Our target was ClpS from an Ignavibacteriota bacterium, an adaptor that delivers proteins to the ATP-dependent Clp protease. The site spanned helices, strands and neighboring loops, mixing hydrophobic patches with acidic side chains.

The target's sequence was: MTHVPLQKPKQYEQTDTDVLIEQPARVILFNDEIHSFDEVLGQILKATGCDTSKAETLTWEVHTSGKAMVFEGQMDNCLTVSHILEEIALNTQIEV

We began with this 78-residue helical minibinder: DDELEKLEELLRKFIESFRPNMKRMNERLEKADDENDREATKENIEKYAERMAGTVKIIIEQIEELKERRREEEEDEQ

Predicted complex (target, then binder):
């Protein structure tokens, strides 16, 4: 006979989606009015390791479109990229 | 174990970057020479704090899920 203990009703905030370190994700970089083109370019290069031509394209896209997807990969890599971008207070978001 | 250590290191890195970034942006506010620059800097401070908090929440939720999984495995072994 299994006496199932009552579950505590304090489990209010179960997310609908499991977020796992291996889950595919994307890093979105948003435009701002305080960083220069060169600062954004340099940080994209540092964060993603892409070539300069790609970084210039992404930096321009951020400026002209207000945001750009600058990296796509596993969640842990996206978190690392987001951290490096935010080292100079750029605004990022991780999307799954 | 490696996953948990990686997440805890990322959490630490995000937290450690917060104070220097806020200092840099507050210094920009002090040096602003027109109202547009001041408003843009204030907006960036707010957005950075909001998005940083969201990312930290993701990391904390993953850490807690891994810890809960480990707890359940230990209870099953007893």
């Amino acid at each position: 006979m299994t006496h199932v203990p009552l579950q505590k009703p304090k489990q209010y905030e179960q997310t609908d989606t499991d977020v796992l370190i291996e889950q595919p994700a994307r890093v979105i970089l948003f435009n701002d009015e305080i960083h220069s083109f060169d600062e954004v370019l340099g940080q994209i290069l540092k964060a993603t390791g892409c070539d300069t031509s790609k970084a210039e394209t992404l930096t321009w896209e951020v400026h002209t479109s207000g945001k750009a997807m600058v990296f796509e990969g596993q969640m842990d890599n996206c978190l690392t990229v987001s951290h490096i971008l935010e080292e100079i207070a750029l605004n990022t978001q991780i999307e799954v | 174990d490696d996953e948990l250590e990686k997440l805890e290191e990322l959490l630490r890195k995000f937290i450690e970057s917060f104070r220097p970034n806020m200092k840099r942006m507050n210094e920009r506010l002090e040096k602003a020479d027109d109202e547009n620059d001041r408003e843009a800097t204030k907006e960036n401070i707010e957005k950075y704090a909001e998005r940083m908090a969201g990312t930290v929440k993701i990391i904390i939720e993953q850490i807690e899920e891994l810890k809960e999984r480990r707890r359940e495995e230990e209870e099953d072994e007893q």

All structures here were modeled, and all effects on binding are estimates that no experiment has tested.

The first mutant was E65A, in the binder's second helix, where glutamate grazed target L20. When it was introduced, predicted binding improved, making this the current lead. Alanine only brushed target T17 and L20, but binder I58 and L66 gained contacts with target I94 and I21, while some others lapsed. Removing a negative charge near an acidic stretch may have helped.

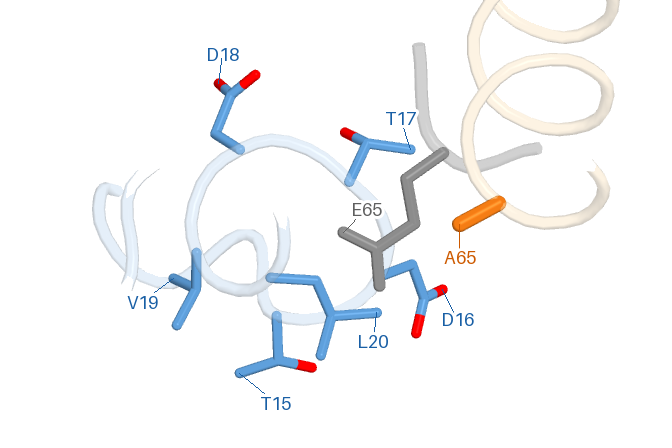
E65A beside target T17, D18 and L20, with the old side chain gray, the new one orange and the target blue. The close-ups each come from a single predicted structure, whose polar contacts are dashed; a bond that most other predictions lack is treated as absent in the text.

Next came N21D/R24F/A65Q. Binder N21 had hydrogen-bonded to the backbone of target E86, R24 had skimmed target E87 and I88, and A65 had lain near target T17. Adding these replacements was expected to make binding far weaker, and they were dropped. No reliable pose emerged. Aspartate cannot donate asparagine's hydrogen bond, and extra negative charge plausibly suited this acidic edge poorly.

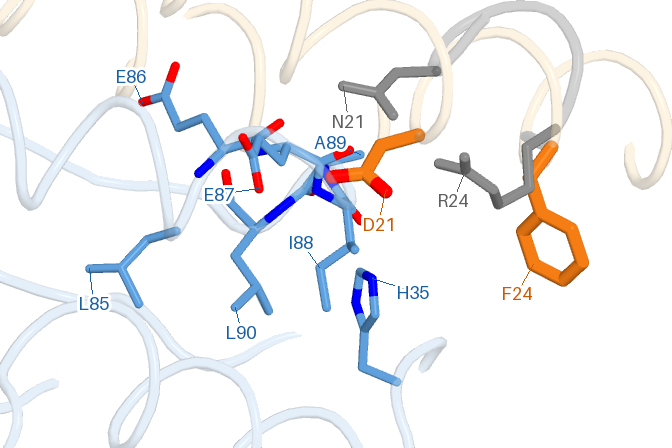
N21D and R24F laid onto the earlier pose, near target E86, E87 and A89.

L7P/L10H/F14E changed the first helix, where L7 and L10 had met target L79, and F14 had rested on target S82 and H83. With these in place, the modeled binder fell far short of the current lead. It could not be placed with confidence. Proline may have disrupted the helix, or the polar replacements its hydrophobic face.

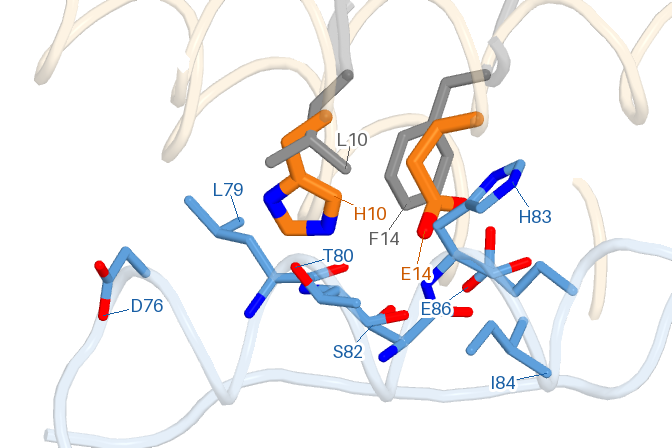
F14E and L10H laid onto the earlier pose, near target L79, S82 and H83.

I58V shortened a second-helix residue that lay against target M75 and I94. In the prediction, this variant looked like a worse binder than the current lead. Valine held no lasting contact, and binder L66 lost target I21. It probably gave up reach without offering any new interaction.

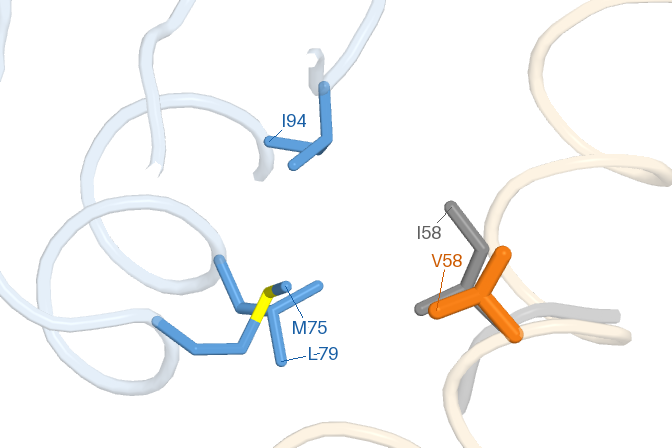
I58V with target M75, L79 and I94.

R28L/A40V/L66E/R69M involved both helices. Binder R28 and L66 had leaned on target I34 and I21, while A40 and R69 had grazed target E33 and D18. The computed call was that binding went down, so the set was discarded. Valine settled against target E33, but L28 scarcely reached target I34, and E66 and M69 made no stable contact. Those losses seemed to outweigh the gain.

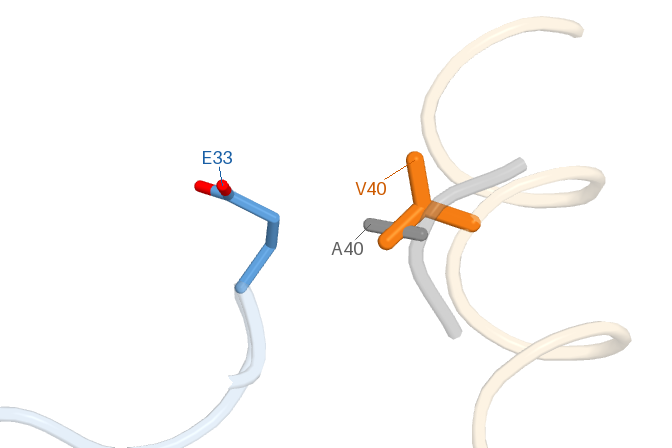
A40V beside target E33.

K13G removed a first-helix side chain that had rested on target H83. When it entered the current lead, predicted binding improved, and it was kept. Glycine hardly touched the histidine and nothing new formed, so the contacts did not explain the gain.

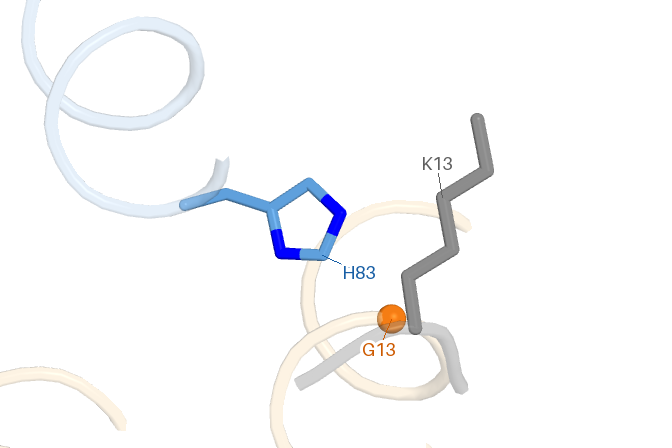
K13G beside target H83.

F18Q replaced a first-helix phenylalanine with no persistent target contact. Adding it was expected to make binding much weaker, and the current lead stood. The mutant had no dependable pose. Perhaps, among these particular neighbors, the ring supported the binder's own packing.

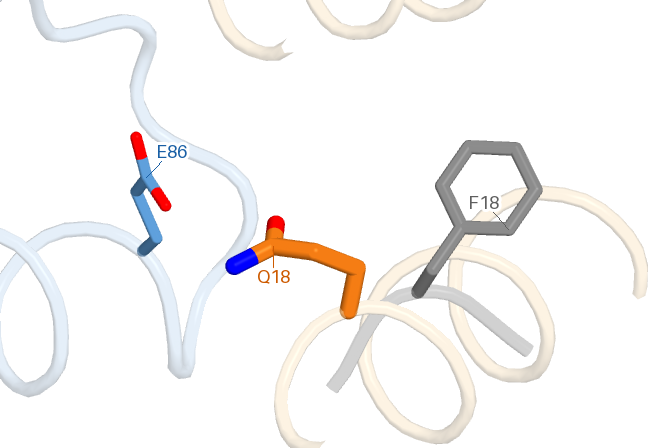
F18Q near target E86.

N44R altered a second-helix asparagine that touched target D32 and I34 and hydrogen-bonded to target N91 and the A89 backbone. With arginine in place, the modeled binder underperformed the current lead by a wide margin. Arginine formed a salt bridge with D32 and still met I34, but the hydrogen bonds vanished. The charge pair apparently could not replace the fit of a short amide.

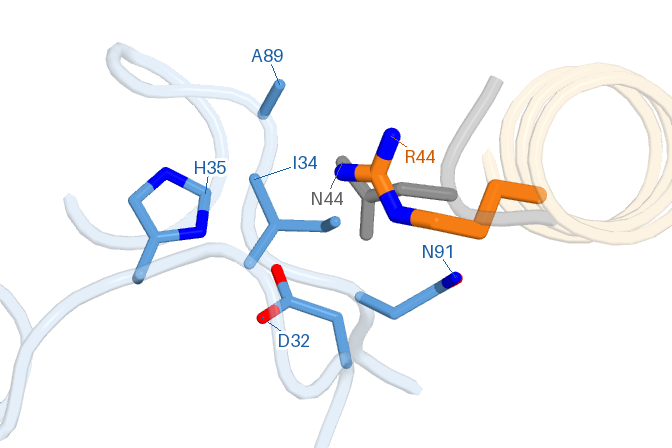
N44R among target D32, I34, A89 and N91.

Then came F18Q/R51H/M52N/Q62Y. Binder F18 had no regular partner, R51 lay across target F30, N91 and T92, M52 brushed target E86, and Q62 met target L20. This variant looked like a better binder in the prediction and became the current lead.

The pose shifted. H51 lay against target F30 and Q93 and hydrogen-bonded to N91, while N52 bonded to target E86. Y62 covered target L20, I21 and M75 and bonded to the I21 backbone. Q18 still had no steady contact. The added bonds and aromatic packing probably helped, though no replacement could be credited individually. A change that had been damaging alone was tolerated in this company.

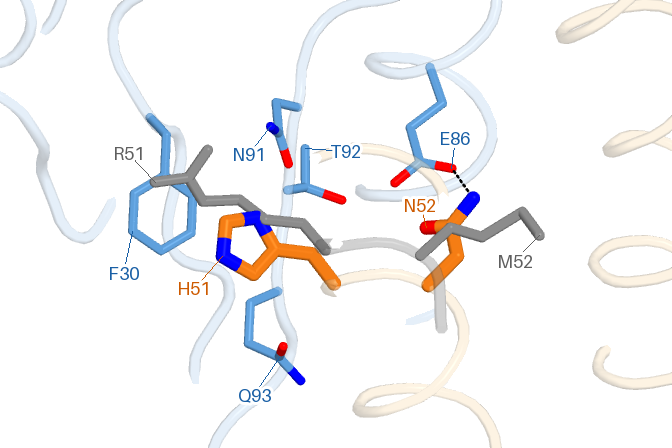
R51H and M52N with target F30, E86, N91 and Q93.

R71E reversed a charge late in the second helix, where arginine had no stable target contact. The computed call was flat, and arginine stayed. Glutamate also found no partner, which likely explained the indifference, although small contacts appeared elsewhere.

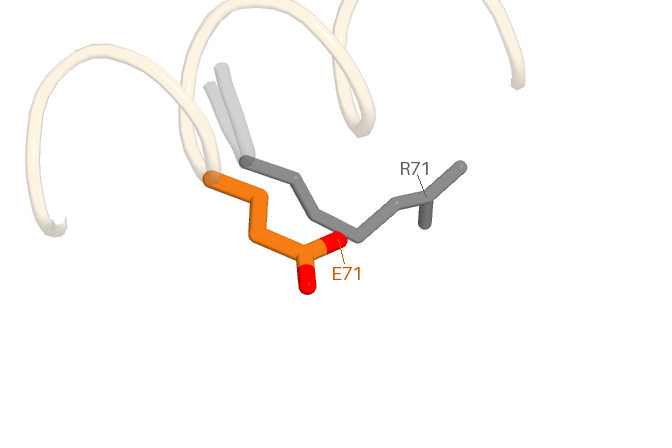
R71E, with no target residue close enough to be drawn.

In K6R/F14L/T41S/H51E, binder K6 had formed a salt bridge with target D76, and F14 had spanned target L79, S82, H83 and E86. T41 had grazed target I34, and H51 had bonded to target N91. When these replacements were introduced, predicted binding weakened sharply, and the set was rejected. R6 preserved the salt bridge, but L14 only skimmed target E86, S41 lost contact, and E51 retained only target F30. Trading histidine's hydrogen bond for a negative charge against an acidic target was a plausible cause.

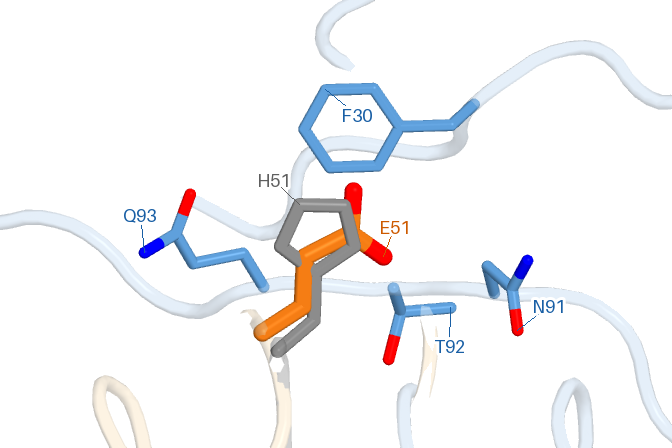
H51E against target F30, N91 and Q93.

L11F/F14L/I58T changed that same broadly contacting F14, along with L11, which brushed target L79, and I58, now only loosely near target M75, I94 and V96. Adding these was expected to make binding tighter, and all were carried forward.

F11 remained marginal, L14 sat on target S82 and H83, and T58 reached target V96. Binder Q18 and Y48 now hydrogen-bonded to target E86 in place of N52, while N44 lost its bond to the target backbone. The smaller leucine may have allowed this rearrangement around E86, but it had also appeared in the preceding mutant, so any benefit seemed to depend on context.

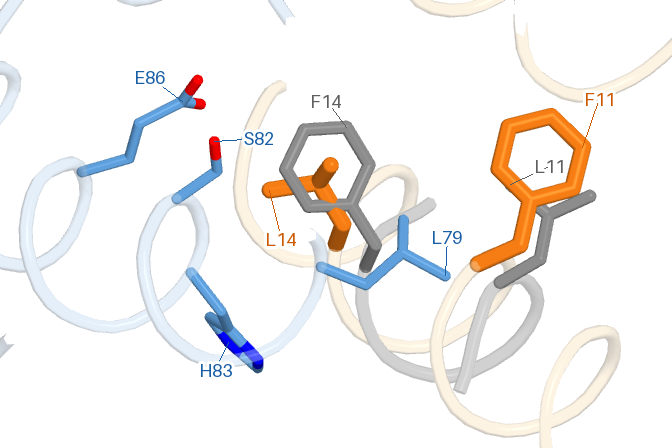
F14L and L11F with target L79, S82, H83 and E86.

T41Y enlarged a second-helix residue that just reached target I34. With tyrosine in place, the modeled binder appeared to match the current lead, so threonine stayed. The ring settled onto I34 as binder R28 lost it, suggesting an even exchange.

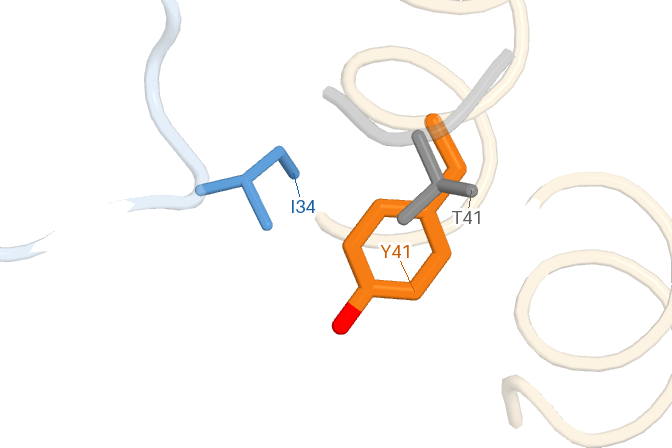
T41Y beside target I34.

G13A added a methyl group where glycine lightly touched target H83. In the prediction, this variant looked neither better nor worse, and glycine remained. Alanine touched H83 just as lightly. The earlier gain here may therefore have come from removing lysine more than from anything special about glycine.

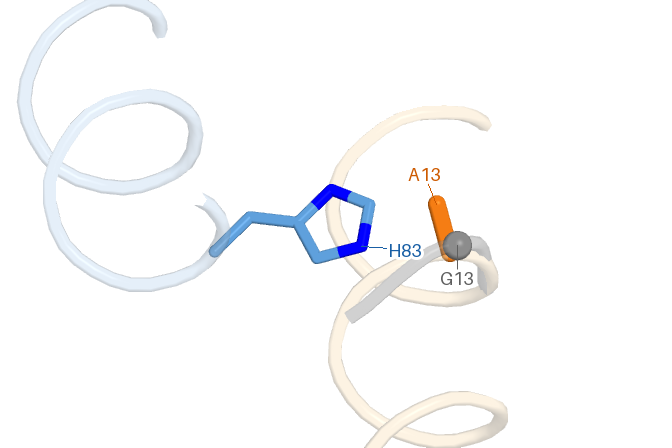
G13A beside target H83.

Y48P/Y62F/E68A/R69A ran along the second helix. Y48 had hydrogen-bonded to target E86, Y62 had covered target L20, I21 and M75, E68 had grazed target T17, and R69 had formed salt bridges with target D18 and E22. The computed call was that binding fell steeply, and none was kept. P48 lost the E86 bond, F62 lost I21, A68 had no partner, and A69 met target D16 without the salt bridges. A mid-helix proline probably added strain to these losses.

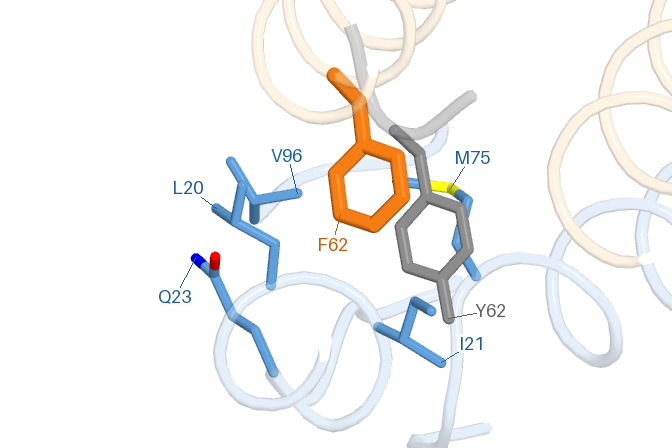
Y62F among target L20, I21 and M75.

In I59M/A65N/R69N, binder I59 had nestled against target M75, L79 and I94, A65 had met target T17, and R69 had held those salt bridges. When these were introduced, predicted binding was essentially unchanged, and the current lead stood. Methionine kept M75 and L79, neither asparagine made lasting contact, and binder Y62 and L66 lost target I21. The contacts did not explain why this cost so little, but the salt bridges seemed dispensable here.

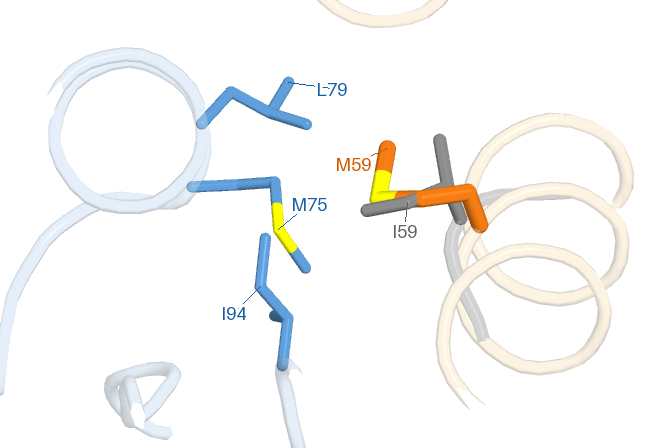
I59M with target M75, L79 and I94.

The best design overall was therefore L11F/K13G/F14L/F18Q/R51H/M52N/I58T/Q62Y/E65A. It had a confidently modeled interface and was predicted to bind far better than the starting design.

Its sequence was: DDELEKLEELFRGLIESQRPNMKRMNERLEKADDENDREATKENIEKYAEHNAGTVKTIIEYIEALKERRREEEEDEQ

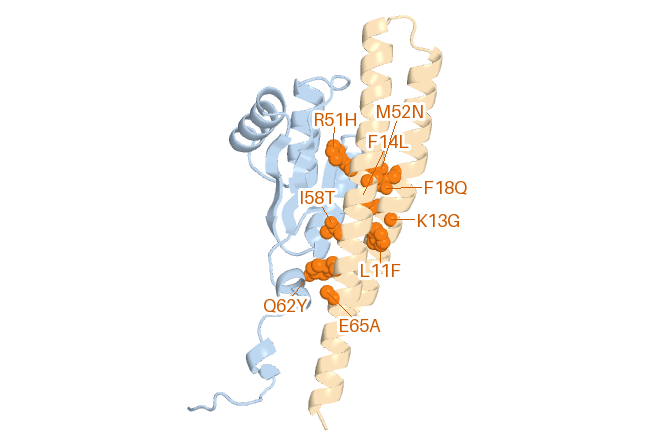
The final complex, with the target pale blue, the binder pale orange and side chains that differ from the start as orange spheres.

So what did this target want? The predictions favored hydrophobic side chains at binder positions 7, 10, 14 and 59, along the target helix from M75 to H83. They also favored designs with tyrosine at 62 and leucine at 66 over the patch around target I21, and small residues at binder positions 13 and 65.

Around that packing, the favored design placed hydrogen-bonding groups. Binder Q18, N21 and Y48 engaged target E86, H51 engaged target N91, and T55 bonded to the backbone of target I94. A compact asparagine at binder position 44 sat against target I34, and binder K6 paired with target D76. Many of these residues arrived together or were never varied alone, so their individual worth remained uncertain.

The predictions argued against arginine at binder position 44, and against I58V or F18Q on their own in the backgrounds tried. They also disfavored combinations that put proline into either helix or acidic residues at binder positions 14, 21, 51 or 66. Even on this acidic surface, fit and hydrogen bonding appeared to matter more than an extra salt bridge.